Nanobody edits against a lipoyl-binding domain

Target, the lipoyl-binding domain of the probable glycine cleavage system H protein from Natronomonas pharaonis: VVRVGITDFAQDELGDIVFVELPSVGDRIEHEAEFGVIESIKAVSDLYAPVSGEVVAVNDDLEDAPELVNDDPFGDGWLLEVE

Starting nanobody: QVQLQESGGGLVQAGGSLRLSCAASGRLDERYIVGWYRQAPGKEREFVATIAYDGSTNYADSVKGRFTISRDNAKNTVYLQMNSLKPEDTAVYYCAANRIWDTGFFIIFIREEDYWGQGTQVTVSS

Modelled complex:
């Protein structure tokens, strides 16, 4: 099981995050295929999977507090866990 | 495998300073983010600060401007300089090394390979 977040570099380049769309627990993602969307004040970007696997957890806090991606990218701003 | 040992804790008056050290037995290279966490009595462990191999740092809001995390790669040691200490900073401070893979855009944590020290007590009297 690995936990996936974005790097400090990536959150800084994107700017303030206002929306994150992620797959559901039980969905399968494939390396280099689109799995979600991240929207900042600057732009909307598709997310391409860095690994293949089954989604086993999703950070539900990002619905109400997408800024966690900016504020704590390595901790509470995580995106999903994949098996 | 990495083993971590914290030191430098103790009793200090409010407004004082302490420097914590986290010495590692294994190499703390680019595969790891190293950080400090603390746990006050009756509370959950909380994030304090992290430092990446390239020197990038991140701090909890409660400690920004007062604490400084640093590393000495030659000594394989990470430090936390704590200034302007408050009674609220009283806690057991833990050093942790989190195994990562940085793809450029994503950071991937390999949770089964995280390492933690035993903790060092910091007590700030009023």
């Amino acid at each position: 099981v690995v936990r996936v977040g974005i790097t400090d570099f990536a959150q800084d380049e994107l700017g303030d995050i206002v929306f994150v769309e992620l797959p559901s627990v039980g969905d399968r993602i494939e390396h280099e295929a689109e799995f979600g969307v991240i929207e900042s004040i600057k732009a909307v970007s598709d997310l391409y999977a860095p690994v293949s696997g089954e989604v086993v957890a999703v950070n539900d806090d990002l619905e109400d507090a997408p800024e966690l991606v900016n504020d704590d990218p390595f901790g509470d701003g995580w995106l999903l866990e994949v098996e | 495998q990495v083993q971590l040992q914290e030191s430098g804790g103790g009793l200090v008056q409010a407004g004082g300073s302490l420097r914590l050290s986290c010495a590692a037995s294994g190499r703390l290279d680019e595969r790891y983010i190293v950080g400090w966490y603390r746990q006050a009595p009756g509370k959950e462990r909380e994030f304090v600060a992290t430092i990446a191999y390239d020197g990038s740092t991140n701090y909890a809001d409660s400690v920004k401007g007062r604490f400084t995390i640093s590393r000495d790669n030659a000594k394989n040691t990470v430090y936390l300089q704590m200034n302007s200490l408050k009674p609220e900073d009283t806690a057991v401070y833990y050093c942790a090394a989190n195994r990562i893979w940085d793809t450029g855009f994503f950071i991937i944590f390999i949770r089964e390979e995280d390492y933690w020290g035993q903790g060092t007590q910091v007590t700030v009297s009023s």

The site combines a strand of the target with a neighbouring helix and loops. The binder's CDR3 runs alongside the strand, with Phe105, Ile107 and Phe109 making backbone hydrogen bonds to target Thr7, Gly5 and Arg3, respectively. The Phe105 ring rests in a hydrophobic patch formed by target Ile6, Ala10, Leu14 and Leu47, while binder Ile33, Ile107 and Phe109 gather around target Phe74, a loop residue.

Numbering is sequential along each chain and follows no antibody scheme. Each candidate is made from, and compared with, the parent sequence, meaning the best binder so far. All structures and binding effects here are computed, and only experiments could confirm them.

Candidate 1. Asn58 to Tyr in CDR2, together with Phe109 to Tyr in CDR3, is predicted to be harmless, with no clear gain. Asn58 only grazes target Pro73, whereas Tyr58 hydrogen-bonds to target Asp8 and lies against both it and Phe74. Residue 109 keeps its backbone bond, but its ring trades target Phe74 for Arg3, and binder Ile107 loses touch with target Ile6. Gains and losses may cancel. The starting nanobody remains the parent sequence.

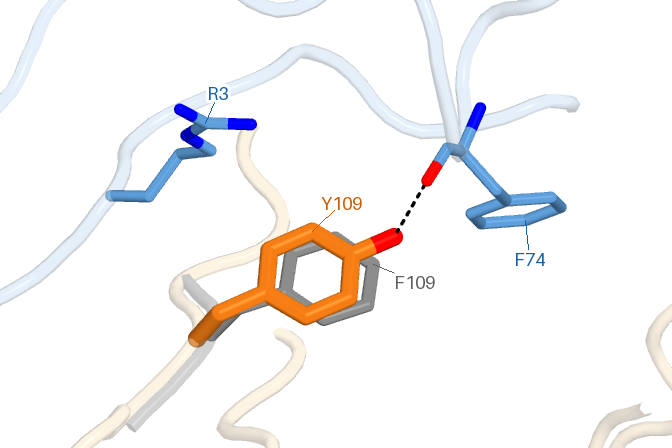
Phe109 to Tyr beside target Arg3 and Phe74, with the old side chain in gray, the new one in orange and target residues in blue. Only one of the repeated predictions is pictured each time, with dashes for its possible hydrogen bonds; the description keeps to bonds found in a majority of the models.

Candidate 2. Ser56 to Lys, in CDR2, is predicted to be neutral. The serine has no lasting contact, and the longer, positive lysine reaches target Asp8 to form a salt bridge. Surface ion pairs often repay little more than the cost of shedding water and fixing a flexible side chain, which may apply here. The edit is not kept.

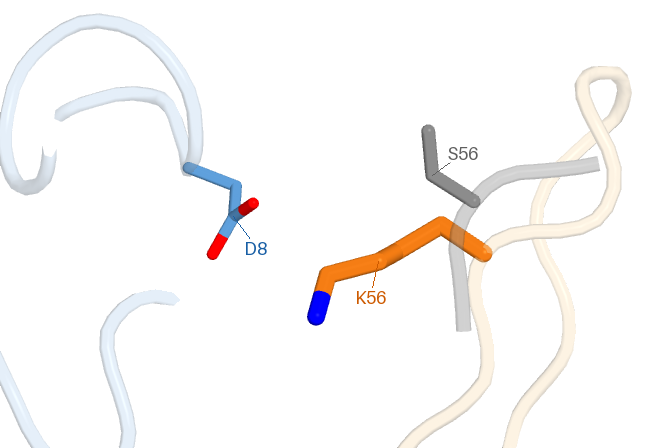
Ser56 to Lys beside target Asp8.

Candidate 3. Two CDR2 edits, Ala52 to Tyr and Asn58 to Tyr, are predicted to be helpful. Where the small side chains made little or no contact, both rings now lie against target Phe74, and Tyr58 also meets target Asp8. Binder Phe47 joins them at Phe74 and binder Asp61 reaches target Asp71, although Ile107 leaves target Ile6. A fuller aromatic enclosure of Phe74 plausibly explains the gain, but this comparison cannot divide the credit. Both edits enter the parent sequence.

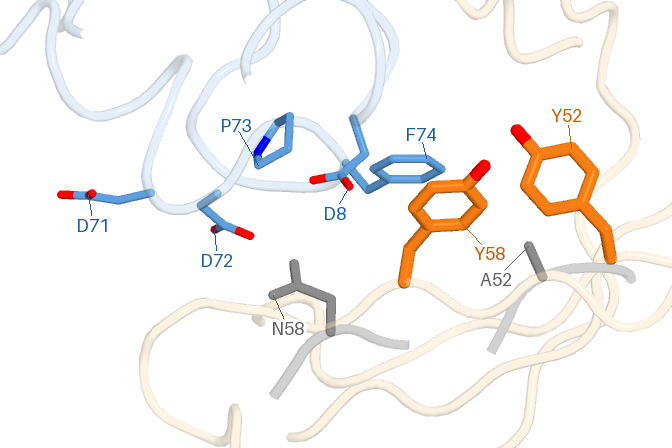
Ala52 to Tyr and Asn58 to Tyr with target Asp8, Asp71, Asp72, Pro73 and Phe74.

Candidate 4. Ile107 to Lys is predicted to be very harmful. The isoleucine sits midway along the paired CDR3 segment, bonding through its backbone to target Gly5 and touching Gly5, Thr7 and Phe74. With lysine, the binder cannot be placed reliably, probably because a charge is poorly tolerated in this close-packed spot. Ile107 stays.

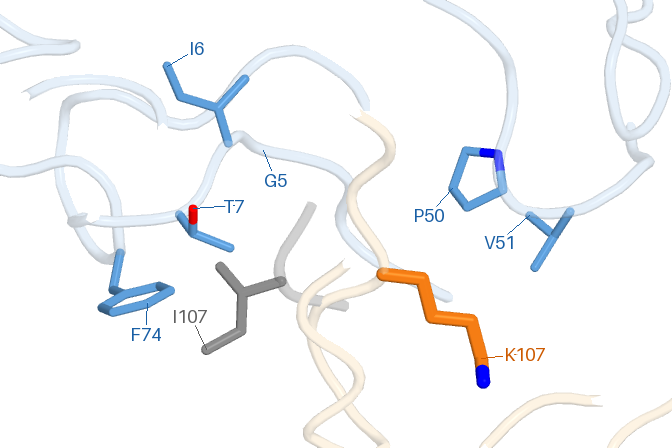
Ile107 to Lys among target Gly5, Ile6, Thr7, Pro50, Val51 and Phe74.

Candidate 5. Combining Ile107 to Lys with Arg111 to Asn is predicted to be severely harmful. In the parent, Arg111 of CDR3 forms a salt bridge with target Glu81 while sitting near the positive target Arg3. Asparagine would remove both attraction and repulsion. No dependable complex emerges, and since Lys107 alone has that effect, Asn111 cannot be judged beyond its failure to compensate. Both edits are dropped.

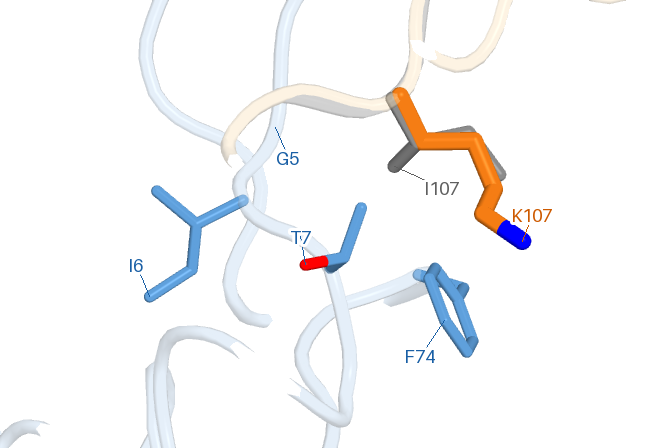
Ile107 to Lys with target Gly5, Ile6, Thr7 and Phe74.

Candidate 6. The edit Phe109 to Gln is predicted to be harmful. Glutamine preserves the backbone bond to target Arg3 but gives up the ring's contact with target Phe74. Binder Ile107 and Asp61 also separate from target Thr7 and Asp71, respectively. A new backbone bond from binder Arg111 to target Val1 apparently cannot repay the lost packing, and the parent sequence stands.

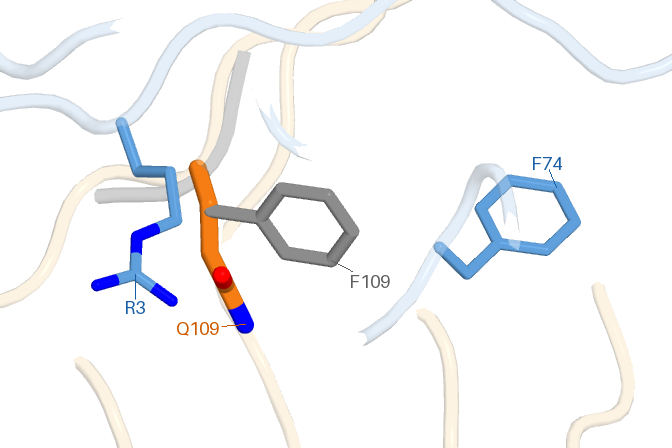
Phe109 to Gln beside target Arg3 and Phe74.

Candidate 7. Phe106 to Ile and Phe109 to Met, made together, are predicted to be very harmful. In the parent, Phe106 spans target Val4, Ile6, Phe35, Leu47 and Pro50, and Phe109 touches target Phe74. Both replacements are hydrophobic, yet the binding geometry becomes uncertain. This suggests that size and shape matter at one or both positions. Neither edit is retained.

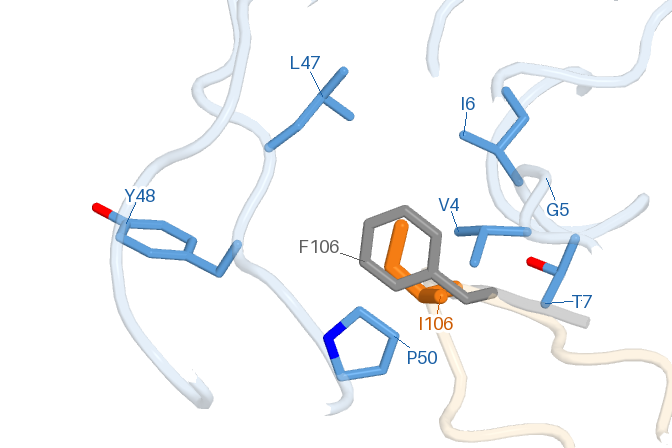
Phe106 to Ile with target Val4, Gly5, Ile6, Thr7, Leu47, Tyr48 and Pro50.

Candidate 8. Ile108 to Asp with Phe109 to Gln is predicted to be strongly harmful. Ile108 normally lies against target Val2 and Pro50, nonpolar partners that offer a carboxylate little in exchange for its water. No trustworthy arrangement is found. Because Gln109 alone is less damaging, the aspartate probably adds a penalty of its own. The pair is discarded.

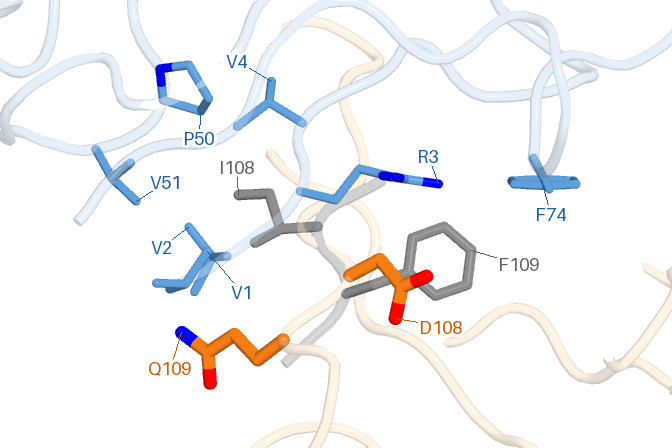
Ile108 to Asp and Phe109 to Gln near target Val1 through Val4, Pro50, Val51 and Phe74.

Candidate 9. On its own, Phe106 to Val is predicted to be very harmful. The binder again has no reliable placement. A short, branched valine presumably cannot cover the broad hydrophobic surface around target Val4, Ile6, Phe35, Leu47 and Pro50, a reading that also fits the isoleucine in candidate 7. Phe106 is retained.

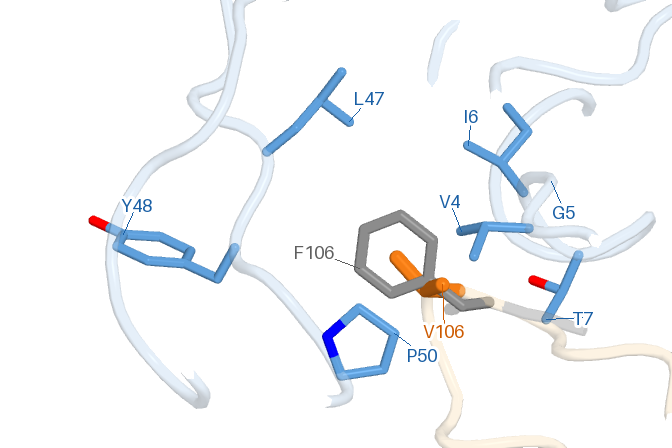
Phe106 to Val with target Val4, Gly5, Ile6, Thr7, Leu47, Tyr48 and Pro50.

Candidate 10. Phe105 to Tyr is predicted to be harmful. The backbone hydrogen bonds to target Thr7 survive, but the ring withdraws from target Ile6, Leu14 and Leu47, keeping only Ala10. The added hydroxyl seems to prevent it from settling into this nonpolar patch. The parent sequence is unchanged.

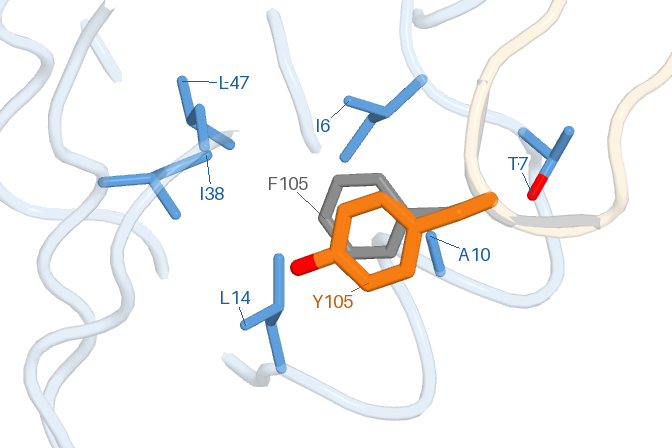
Phe105 to Tyr among target Ile6, Thr7, Ala10, Leu14, Ile38 and Leu47.

Candidate 11. Together, Tyr58 to Phe and Phe109 to Leu are predicted to be harmful. Phe58 still meets target Phe74 but no longer Asp8, while Leu109 keeps its backbone bond and loses Phe74. Contacts also lapse between binder Phe47 and target Phe74, binder Asp61 and target Asp71, and binder Phe106 and target Leu47. The interface appears to loosen broadly, and either edit could be responsible. Neither is kept.

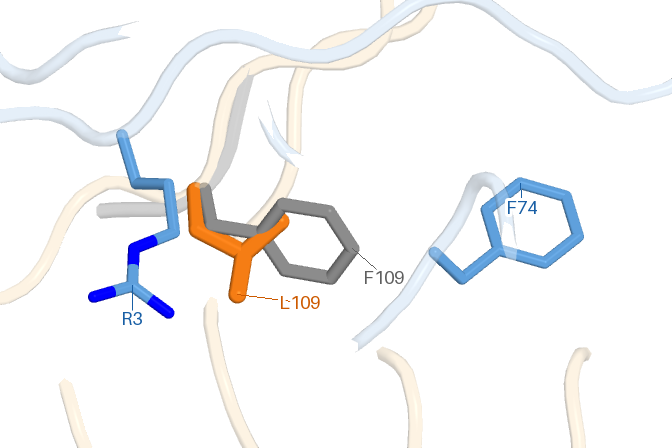
Phe109 to Leu beside target Arg3 and Phe74.

Candidate 12. Phe105 to Arg is predicted to be very harmful. It replaces the ring lying on target Ile6, Ala10, Leu14 and Leu47 with a long, charged side chain, and no convincing complex results. Arginine probably suits that patch poorly as long as position 105 has to fill it. The parent sequence stands.

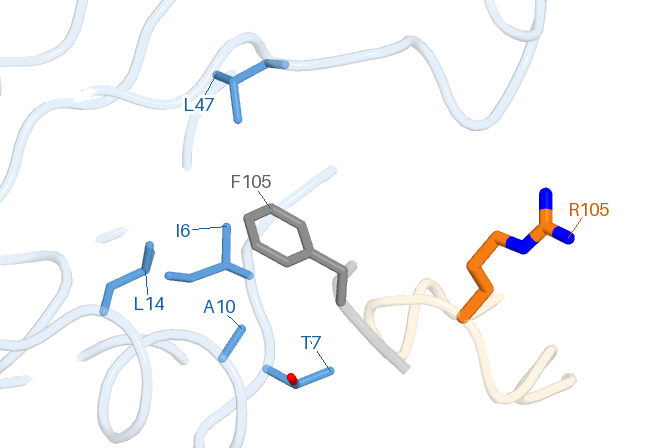
Phe105 to Arg, with the candidate laid onto the parent's pose, near target Ile6, Thr7, Ala10, Leu14 and Leu47.

Candidate 13. The pair Tyr58 to Arg and Phe105 to Asn is predicted to be harmful. The binder shifts, and Arg58 exchanges tyrosine's packing for a salt bridge to target Asp8, hydrogen bonds to the target backbone at Asn70 and Asp71, and contact with Pro73. Asn105 still pairs with target Thr7 but abandons the hydrophobic patch, and binder Asp61 leaves Asp71. Lost nonpolar contact may outweigh the polar gains, though the edits are not separated. Both are dropped.

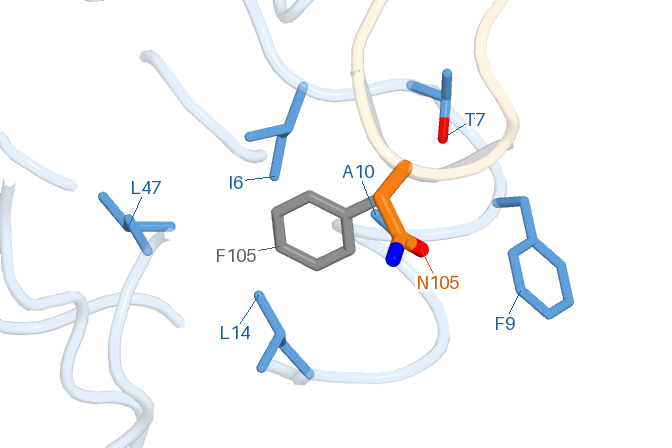
Phe105 to Asn with target Ile6, Thr7, Phe9, Ala10, Leu14 and Leu47.

Candidate 14. Made alone, Phe109 to Tyr is predicted to be helpful. The backbone bond to target Arg3 persists, and the ring moves from target Phe74 onto Arg3, while binder Asp61 loses its packing against target Asp71. Tyrosine's electron-rich ring generally suits arginine, which may explain the gain. This sequence differs from candidate 1 only by Tyr52, suggesting that Tyr52 contributes in this combination. Tyr109 joins Tyr52 and Tyr58 in the parent sequence.

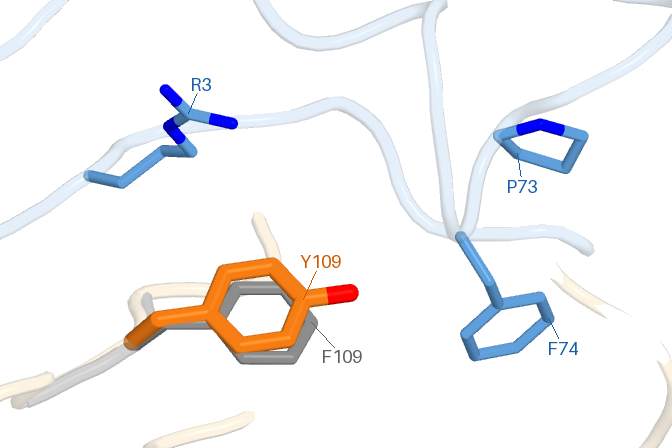
Phe109 to Tyr beside target Arg3, Pro73 and Phe74.

Candidate 15. Ile110 to Arg, in CDR3, is predicted to be severely harmful. Little changes locally: isoleucine brushes target Val2, and arginine brushes Val1 and Val2. Farther off, binder Ile33, Phe47 and Thr50 all lose target Phe74, although binder Tyr53 gains it and Arg111 packs and pairs with target Val1. Disruption around Phe74 may be the cost, but the contacts at 110 do not explain it. Ile110 stays.

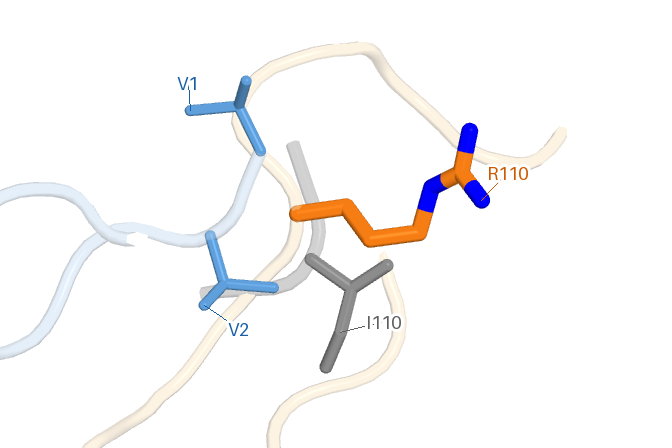
Ile110 to Arg beside target Val1 and Val2.

Candidate 16. Phe105 to Arg, now in the parent carrying Tyr109, is predicted to be helpful. Arg105 leaves the hydrophobic patch and target Thr7, and only skims target Glu13 and Asp46. CDR3 slides along the target strand by two residues, so Ile107, Tyr109 and Arg111 now pair with target Thr7, Gly5 and Arg3, and binder Phe106 takes over the patch. Binder Tyr52 trades target Phe74 for a hydrogen bond to Asp8 and contact with Phe9, which binder Ser56 also meets. Binder Gly104 loses its bond to Thr7, and Asp61 escapes the like charge of target Asp71. The benefit therefore seems to come from the rearrangement more than from arginine's own contacts. Candidate 12 differs only in having Phe109, so the tyrosine hydroxyl may support this arrangement, in which Tyr109 hydrogen-bonds to the backbone of target Pro73. Arg105 is carried forward.

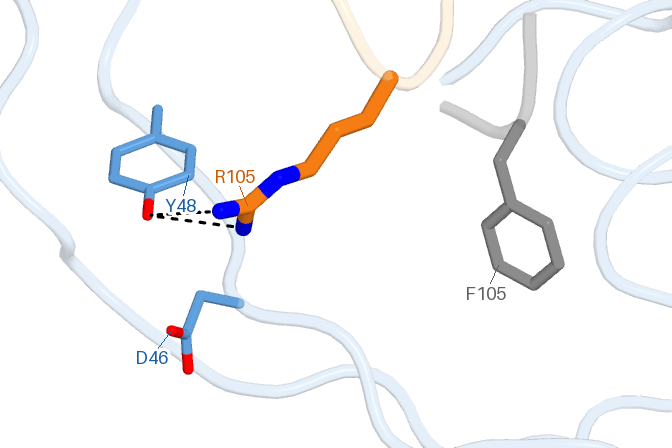
Phe105 to Arg, with the parent laid onto the candidate's pose, near target Asp46 and Tyr48.

Candidate 17. Glu112 to Ile, in CDR3, is predicted to be very harmful. Either side chain makes only glancing contact with target Val1 and Val2, so the contacts leave this large effect unexplained. Glu112 is kept.

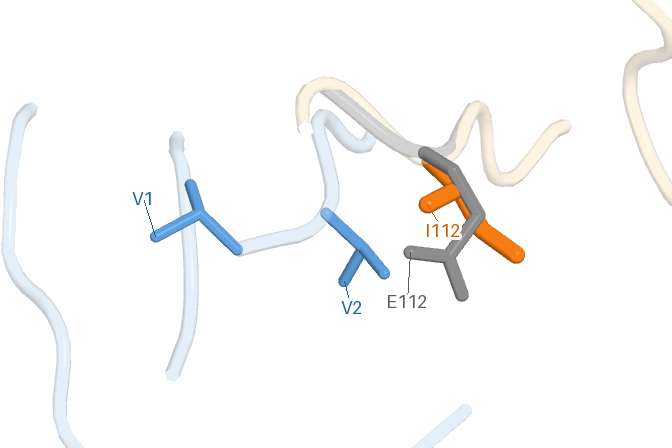
Glu112 to Ile beside target Val1 and Val2.

The best design overall is candidate 16, which carries Ala52 to Tyr, Asn58 to Tyr, Phe105 to Arg and Phe109 to Tyr. It is predicted to be a large improvement on the start, and its interface is modelled with confidence.

Final sequence: QVQLQESGGGLVQAGGSLRLSCAASGRLDERYIVGWYRQAPGKEREFVATIYYDGSTYYADSVKGRFTISRDNAKNTVYLQMNSLKPEDTAVYYCAANRIWDTGRFIIYIREEDYWGQGTQVTVSS

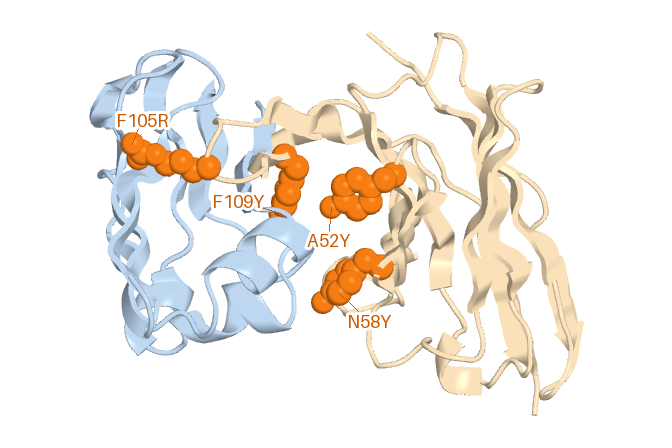
The whole final complex, with the target in pale blue, the binder in pale orange and side chains that differ from the start as orange spheres.

Against this target, the predictions favor a CDR3 that pairs backbone to backbone with the target strand and covers the nonpolar surfaces beside it. In the final design, binder Ile107, Tyr109, Arg111 and Glu113 pair with target Thr7, Gly5, Arg3 and Val1. The target patch of Ile6, Ala10, Leu14 and Leu47 prefers a phenylalanine, supplied here by position 106. Hydrophobic binder residues Trp101, Ile108 and Ile110 cover target Pro50 and its surroundings. Target Phe74 is enclosed by binder Ile33, Phe47, Thr50, Tyr58 and Tyr109, and the tyrosines at 52 and 58 extend the interface to the target helix at Asp8.

The predictions disfavor smaller side chains at binder position 106, nonaromatic ones at 109, charges at 107, 108 or 110, and isoleucine in place of Glu112. A salt bridge to target Asp8 brings no clear benefit by itself. Removing Phe105 is favored only where the loop shifts and another phenylalanine fills its place, so an edit's predicted value depends on the sequence around it.